Nanobody variants against the flagellar chaperone FliS

The starting design is a 116-residue nanobody that sits against a mostly helical surface of FliS, a bacterial flagellar secretion chaperone.

Target sequence: MNTMKEANMRPSMYRNNVNKYAAVQNEAALEDASPHKLIQMLMSGFLMRVNAAKGAIDRGDFEGKSEQISKAIAIVGGLTDGLNAEEGGEIAENLSNLYSYINNRLFQASSENDIAILDEVAGLMRELKEAWDAIPERYL

Starting nanobody: QLQLVESGGGLVQAGGSMRLSCAASGSIAGYLMGWHRQAPGKQRELVAAITDSVGLYDDSVKGRFTISRDNTKNTVYLQMNSLKVEDTAVYYCARHEFGSGYRNYWGQGTQVTVSS

Folding the sequences together gives this model.
Amino acid sequence: MNTMKEANMRPSMYRNNVNKYAAVQNEAALEDASPHKLIQMLMSGFLMRVNAAKGAIDRGDFEGKSEQISKAIAIVGGLTDGLNAEEGGEIAENLSNLYSYINNRLFQASSENDIAILDEVAGLMRELKEAWDAIPERYL
Amino acid sequence: QLQLVESGGGLVQAGGSMRLSCAASGSIAGYLMGWHRQAPGKQRELVAAITDSVGLYDDSVKGRFTISRDNTKNTVYLQMNSLKVEDTAVYYCARHEFGSGYRNYWGQGTQVTVSS
């Protein structure tokens, strides 16, 4: 059992809070731009990179695995930068902790070539993406 | 104030290719850059975005468009291949800023027209 537990916020447990957080982000937007679609694309890109890293490990392509994991980490950086810490309150802090945890696990998965760790972080991101995708359009 | 200037648009036949450029008046390093488009009567939609190293695409253009950047030239590119009539739109470059709130810096746009 790893010594770092999953952050105390799982996206599925905080669905209503994610809706409220998205409304805060949209209200803070200065033009017609909404971060919702951009964040969806970052989350989809993360899942694709993790899946490609798993395939690379299965083939013994460890250089390819390192490349895919580096790209996944860069995407998490974009998600972290997208948090509204000032107005997002506890949910923004919990998301920041989750992203930090995911990055630590990605580093470990790359060091150990551990597909189970990749499955863990993909599961966490998938749950968050499901909540993000389910935000009603009226909150966007 | 940052200025973004798009270029490279024009008329192209379906199946053709075109490369758009976006020149920034300041640094783009470390920023999430994007290309959006707005077809007549439609809302502006995000087409592609790029971190410093990873390109991300809307499903409607995946496999046909490639976003890239050259931070030393403060320039972002959109290579568009296998163009379709439905790709006809004004294309806008954006620098996405998240800071303490979400905001974009937009260019004035470049028209892309795809004829059958």

Numbering is sequential along each chain and follows no antibody scheme. All structures are computer models, and effects on binding are predicted from those models rather than measured.

Binder L32 in CDR1, L46 in the framework, L56 in CDR2 and H96 in CDR3 together cover a hydrophobic patch formed by target L38, M41 and L42. In CDR2, V54 rests on target K71 and I75, and D58 forms a salt bridge with target K37. In CDR3, F98 reaches target L38, D81 and G82, while Y102 and R103 lie along the target stretch from A29 to P35. Framework W106 hydrogen-bonds to target E31.

Each variant carries one nanobody mutation and is compared with the baseline, the best design up to that point.

1. What does N104V in CDR3 do? Result: Predicted affinity rises. Both asparagine and valine only graze target E31 and A33, so the contacts do not explain the gain. Valine favors an extended backbone and may help to shape the base of the loop. N104V joins the baseline.

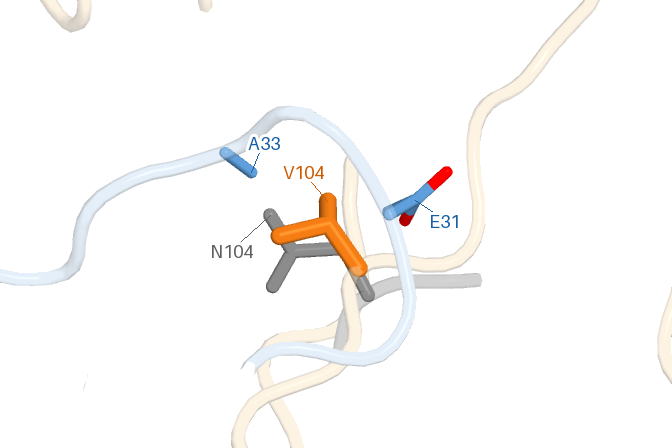
N104V beside target E31 and A33, with the old side chain in gray, the new one in orange and target residues in blue. Throughout, dashed lines are the polar contacts of just the one model drawn; the description keeps to bonds found in a majority of the models.

2. How does F98R, which trades a CDR3 aromatic ring for a positive charge, fare? Result: The variant ranks higher. Phenylalanine lies against target P35, L38, D81 and G82, whereas arginine keeps only D81, and binder Y102 loses contact with target A33 and S34. A positive side chain beside the acidic D81 may outweigh the lost packing, although no salt bridge is modelled. F98R is carried forward.

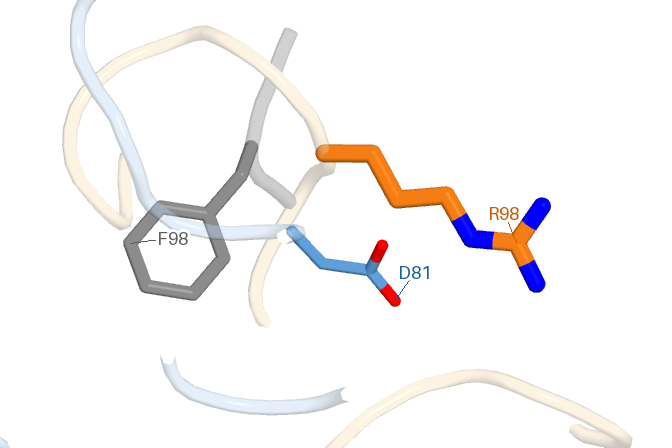
F98R with target D81, the old binder laid onto the new pose.

3. What follows from T51V in CDR2? Result: The mutation is predicted to boost binding. Threonine only brushes target A74 and I75, while valine settles against I75. The two side chains have nearly the same shape, so the likely benefit is a methyl group replacing a hydroxyl beside a nonpolar surface. The baseline now holds N104V, F98R and T51V.

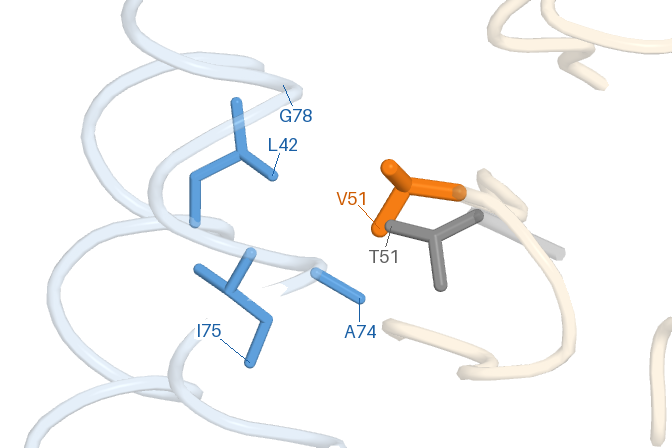
T51V with target L42, A74, I75 and G78.

4. Does removing a CDR3 hydroxyl through Y102F matter? Result: Predicted affinity stays about level. Tyrosine leans on target Q25 and P35, while phenylalanine meets target P35, L38, I39 and G82. Binder H36 also gains contact with target A33. The more hydrophobic setting of the ring brings no net advantage, and Y102 stays.

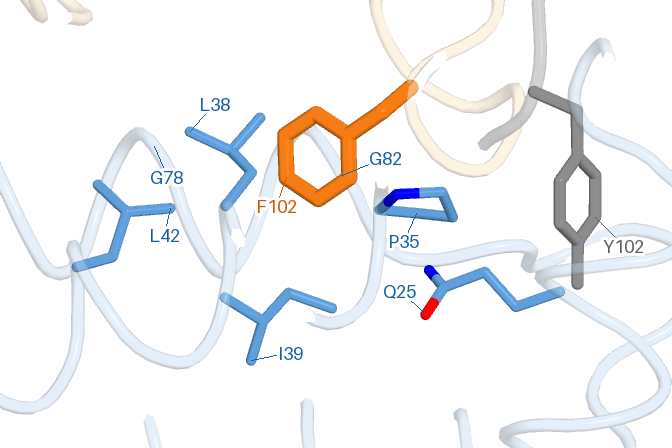
Y102F with target Q25, P35, L38, I39 and G82, the old binder superimposed on the new pose.

5. What happens when G101W adds a large ring system to CDR3? Result: The variant ranks about the same. Glycine has only glancing contacts. Tryptophan lies against target L38, I39, G78, D81 and G82 and hydrogen-bonds to the G78 backbone, but binder R98 loses its contact with target D81. The gain and the loss may cancel. The baseline keeps G101.

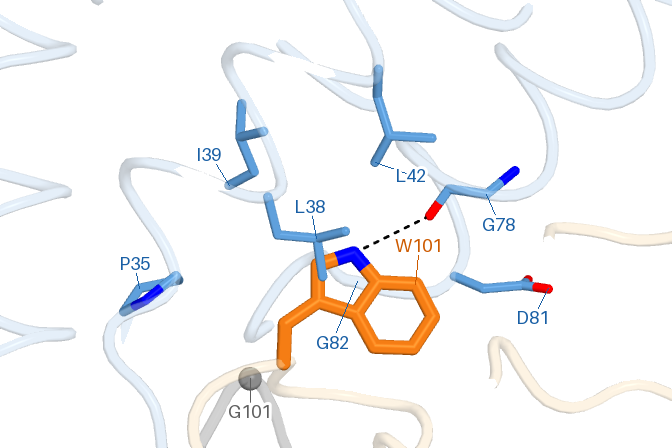
G101W among target L38, I39, G78, D81 and G82.

6. How does G99N in CDR3 compare? Result: Predicted binding is essentially unchanged. Glycine and asparagine both hydrogen-bond through their backbone to the backbone of target D81. That bond needs no side chain, which may be why the added amide makes little difference. The mutation is not adopted.

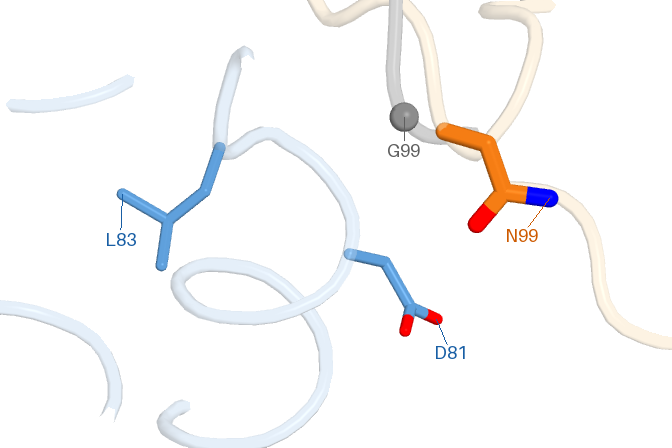
G99N near target D81 and L83.

7. What is the effect of shortening a CDR2 side chain with L56V? Result: The variant is a comparable predicted binder. Valine keeps leucine's contacts with target M41 and L42 and adds target I75. Either aliphatic side chain seems to cover this hydrophobic patch adequately. L56 remains.

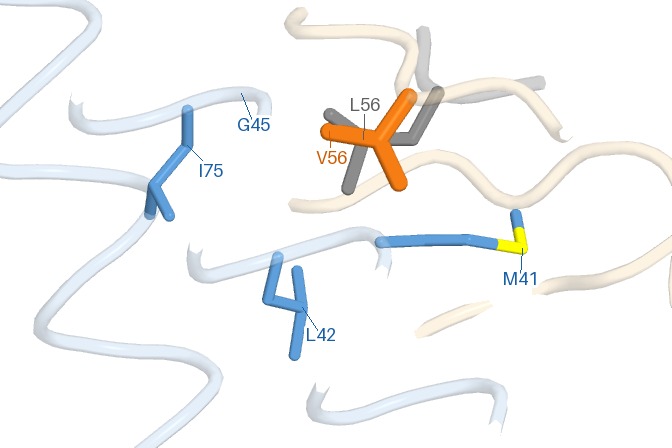
L56V facing target M41, L42, G45 and I75.

8. What does Y102S, which removes a ring from CDR3, change? Result: The ranking hardly moves. Serine touches target A29 in place of tyrosine's contacts with target Q25 and P35. Together with Y102F, this suggests that neither the ring nor the hydroxyl is essential here. The baseline retains tyrosine.

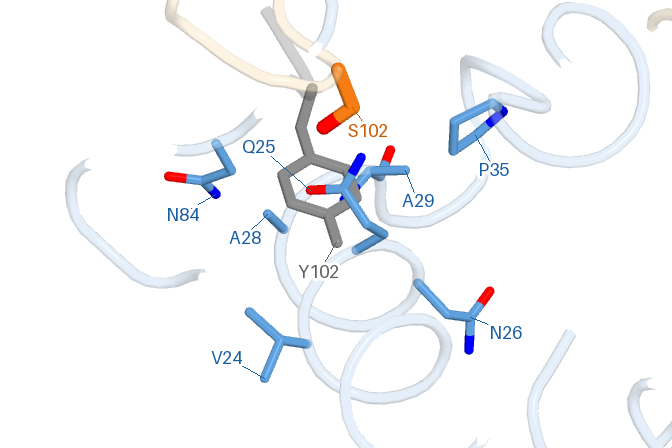
Y102S with nearby target residues including Q25, A29 and P35.

9. How does the longer polar side chain of S100Q fare in CDR3? Result: Predicted affinity holds steady. Serine skims target L83, and glutamine skims target L83 and N84. Neither engages this target loop firmly, which fits a position at the rim of the interface. S100 is kept.

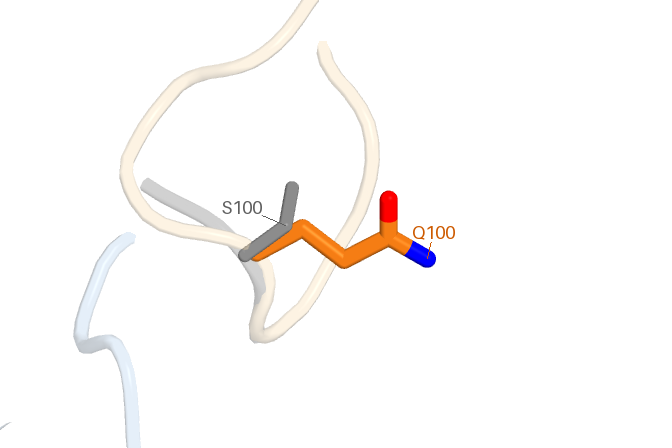
S100Q, with the old binder laid onto the new pose and no target residue close enough to draw.

10. What about the branched alternative, S100T? Result: The variant ranks alongside the baseline. Threonine comes near target A28, G82 and N84 as well as L83, but only lightly. Such marginal contacts probably bury too little surface to matter, and serine stays.

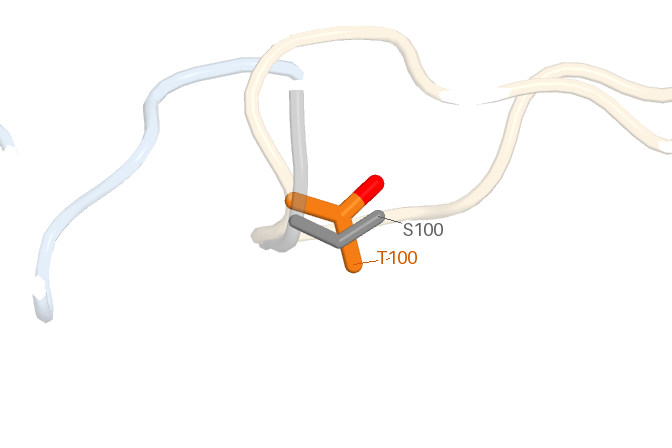
S100T, with no target residue near enough to be shown.

11. What comes of placing an amide in CDR3 with G101Q? Result: The variant is predicted to bind about equally well. Where glycine grazes target Q25, P35, G82 and N84, glutamine rests on target A28, and binder Y102 gains a hydrogen bond to target Q25. That bond may simply replace one made with water. G101Q is not carried forward.

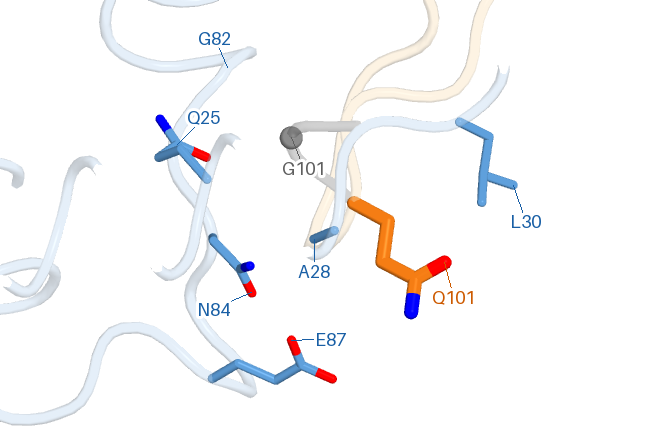
G101Q with target Q25, A28, L30, G82, N84 and E87.

12. How does V51L in CDR2 affect the design? Result: Predicted affinity falls. Both side chains sit against target I75, so the contacts alone do not explain the drop. With threonine also ranking below valine, the position appears to suit a side chain that is both nonpolar and compact. V51 stays.

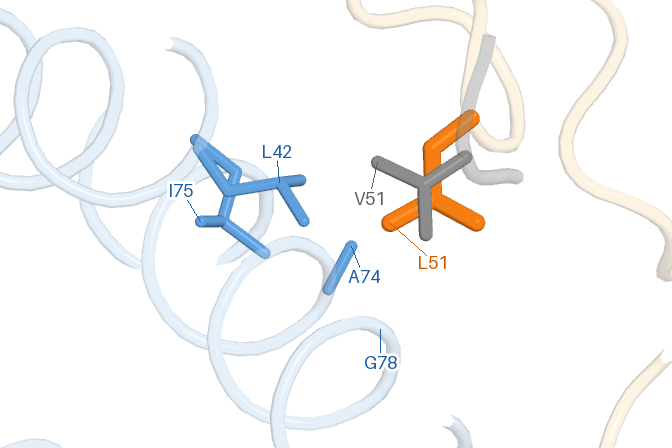
V51L beside target L42, A74, I75 and G78.

13. What does an aromatic ring in CDR1, from L32F, do? Result: The variant is a poorer predicted binder. Phenylalanine keeps leucine's contacts with target L38 and L42 and also reaches target G78. Despite touching more, the rigid ring may fit less comfortably against these helices. The baseline keeps L32.

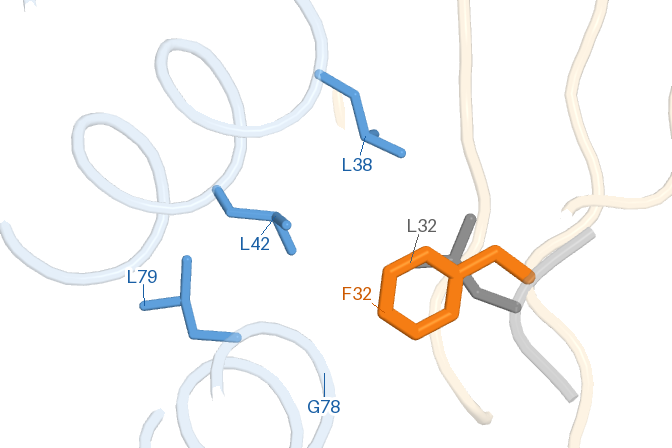
L32F with target L38, L42, G78 and L79.

14. How does L32Y fare at the same position? Result: The variant ranks far lower than the baseline. Tyrosine gives up target L38 and L42, lies against target G78 and D81, and hydrogen-bonds to the G78 backbone. Binder V51 also loses contact with target I75. Accommodating both a ring and a hydroxyl seems to disrupt hydrophobic packing that the new bond cannot replace. Leucine is retained.

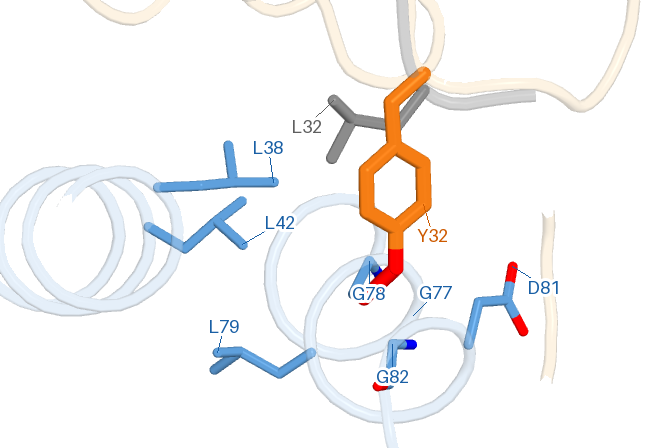
L32Y with surrounding target residues including L38, L42, G78 and D81.

15. Does Y57L in CDR2 make a difference? Result: Predicted binding is much the same. Tyrosine and leucine each make only faint contact with target M41, suggesting that this side chain contributes little to the interface. Y57 remains.

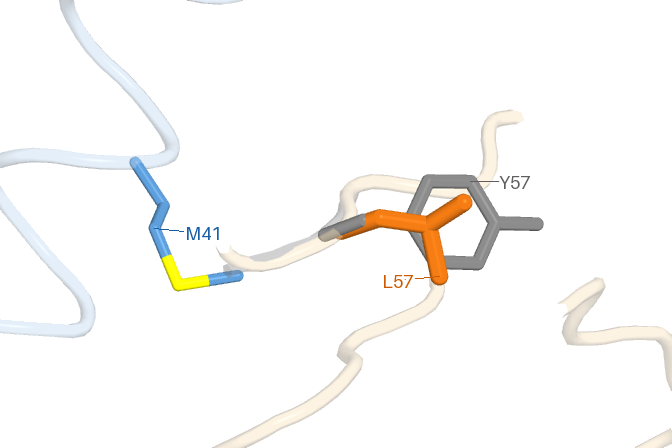
Y57L near target M41.

16. What happens with G99I in CDR3? Result: The mutation is predicted to diminish binding. The backbone hydrogen bond to target D81 disappears, and isoleucine finds no lasting contact of its own. Asparagine preserves the bond, so glycine itself is not required. More likely, isoleucine's branching close to the backbone disfavors the loop shape that the bond needs. G99 stays.

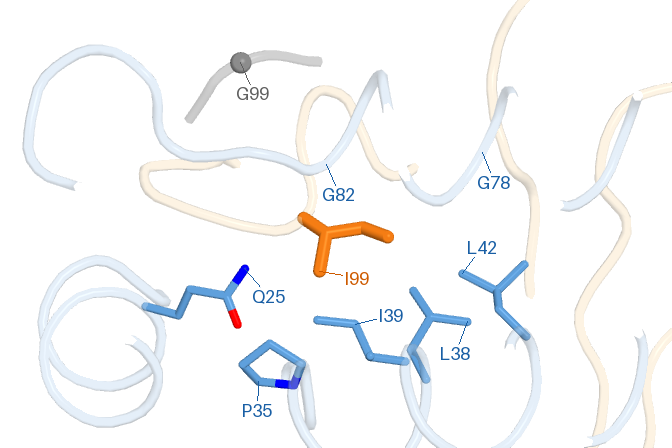
G99I with target Q25, P35, L38, I39, L42, G78 and G82, the old binder overlaid on the new pose.

17. How does L56F in CDR2 compare? Result: The variant is predicted to bind worse. Phenylalanine keeps target M41 and L42 and adds target I75, while binder H36 gains target A33. However, binder L46 loses target K37, and binder V54 loses target I75. Valine at position 56 reaches the same target residues without these losses, so the ring's bulk probably displaces its neighbors. L56 is kept.

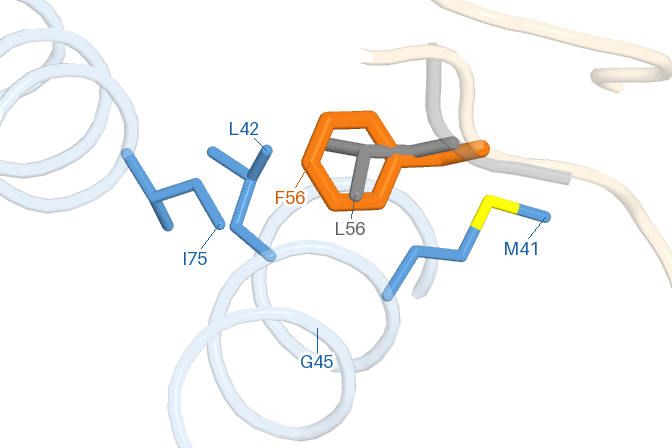
L56F against target M41, L42, G45 and I75.

The best design overall is variant 3, which combines T51V, F98R and N104V. It ranks far higher than the starting design, and its interface is predicted with confidence.

Final nanobody: QLQLVESGGGLVQAGGSMRLSCAASGSIAGYLMGWHRQAPGKQRELVAAIVDSVGLYDDSVKGRFTISRDNTKNTVYLQMNSLKVEDTAVYYCARHERGSGYRVYWGQGTQVTVSS

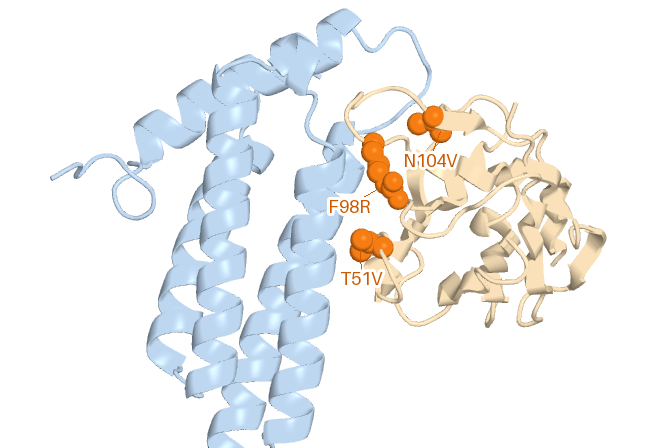
The whole final complex, with FliS in pale blue, the nanobody in pale orange and the side chains changed by T51V, F98R and N104V as orange spheres.

Against FliS, the predictions favor aliphatic side chains of modest size on the hydrophobic helical surface. Binder L32, L46 and L56 cover target L38, M41 and L42, joined by binder H96, while binder V51 and V54 meet target I75. Valine is the best of the residues tried at position 51, and either leucine or valine serves at 56.

Around that core, the favored design pairs binder D58 with target K37, places binder R98 beside target D81, and holds the D81 backbone through glycine at binder position 99, where asparagine also serves. Valine is preferred to asparagine at 104, for reasons the contacts do not reveal. Binder positions 57 and 100 to 102 tolerate the mutations tried without gaining from them.

The predictions argue against aromatic rings at binder positions 32 and 56, leucine at 51 and isoleucine at 99. They favor preserving the fit of the hydrophobic core over adding contacts or hydrogen bonds at its expense.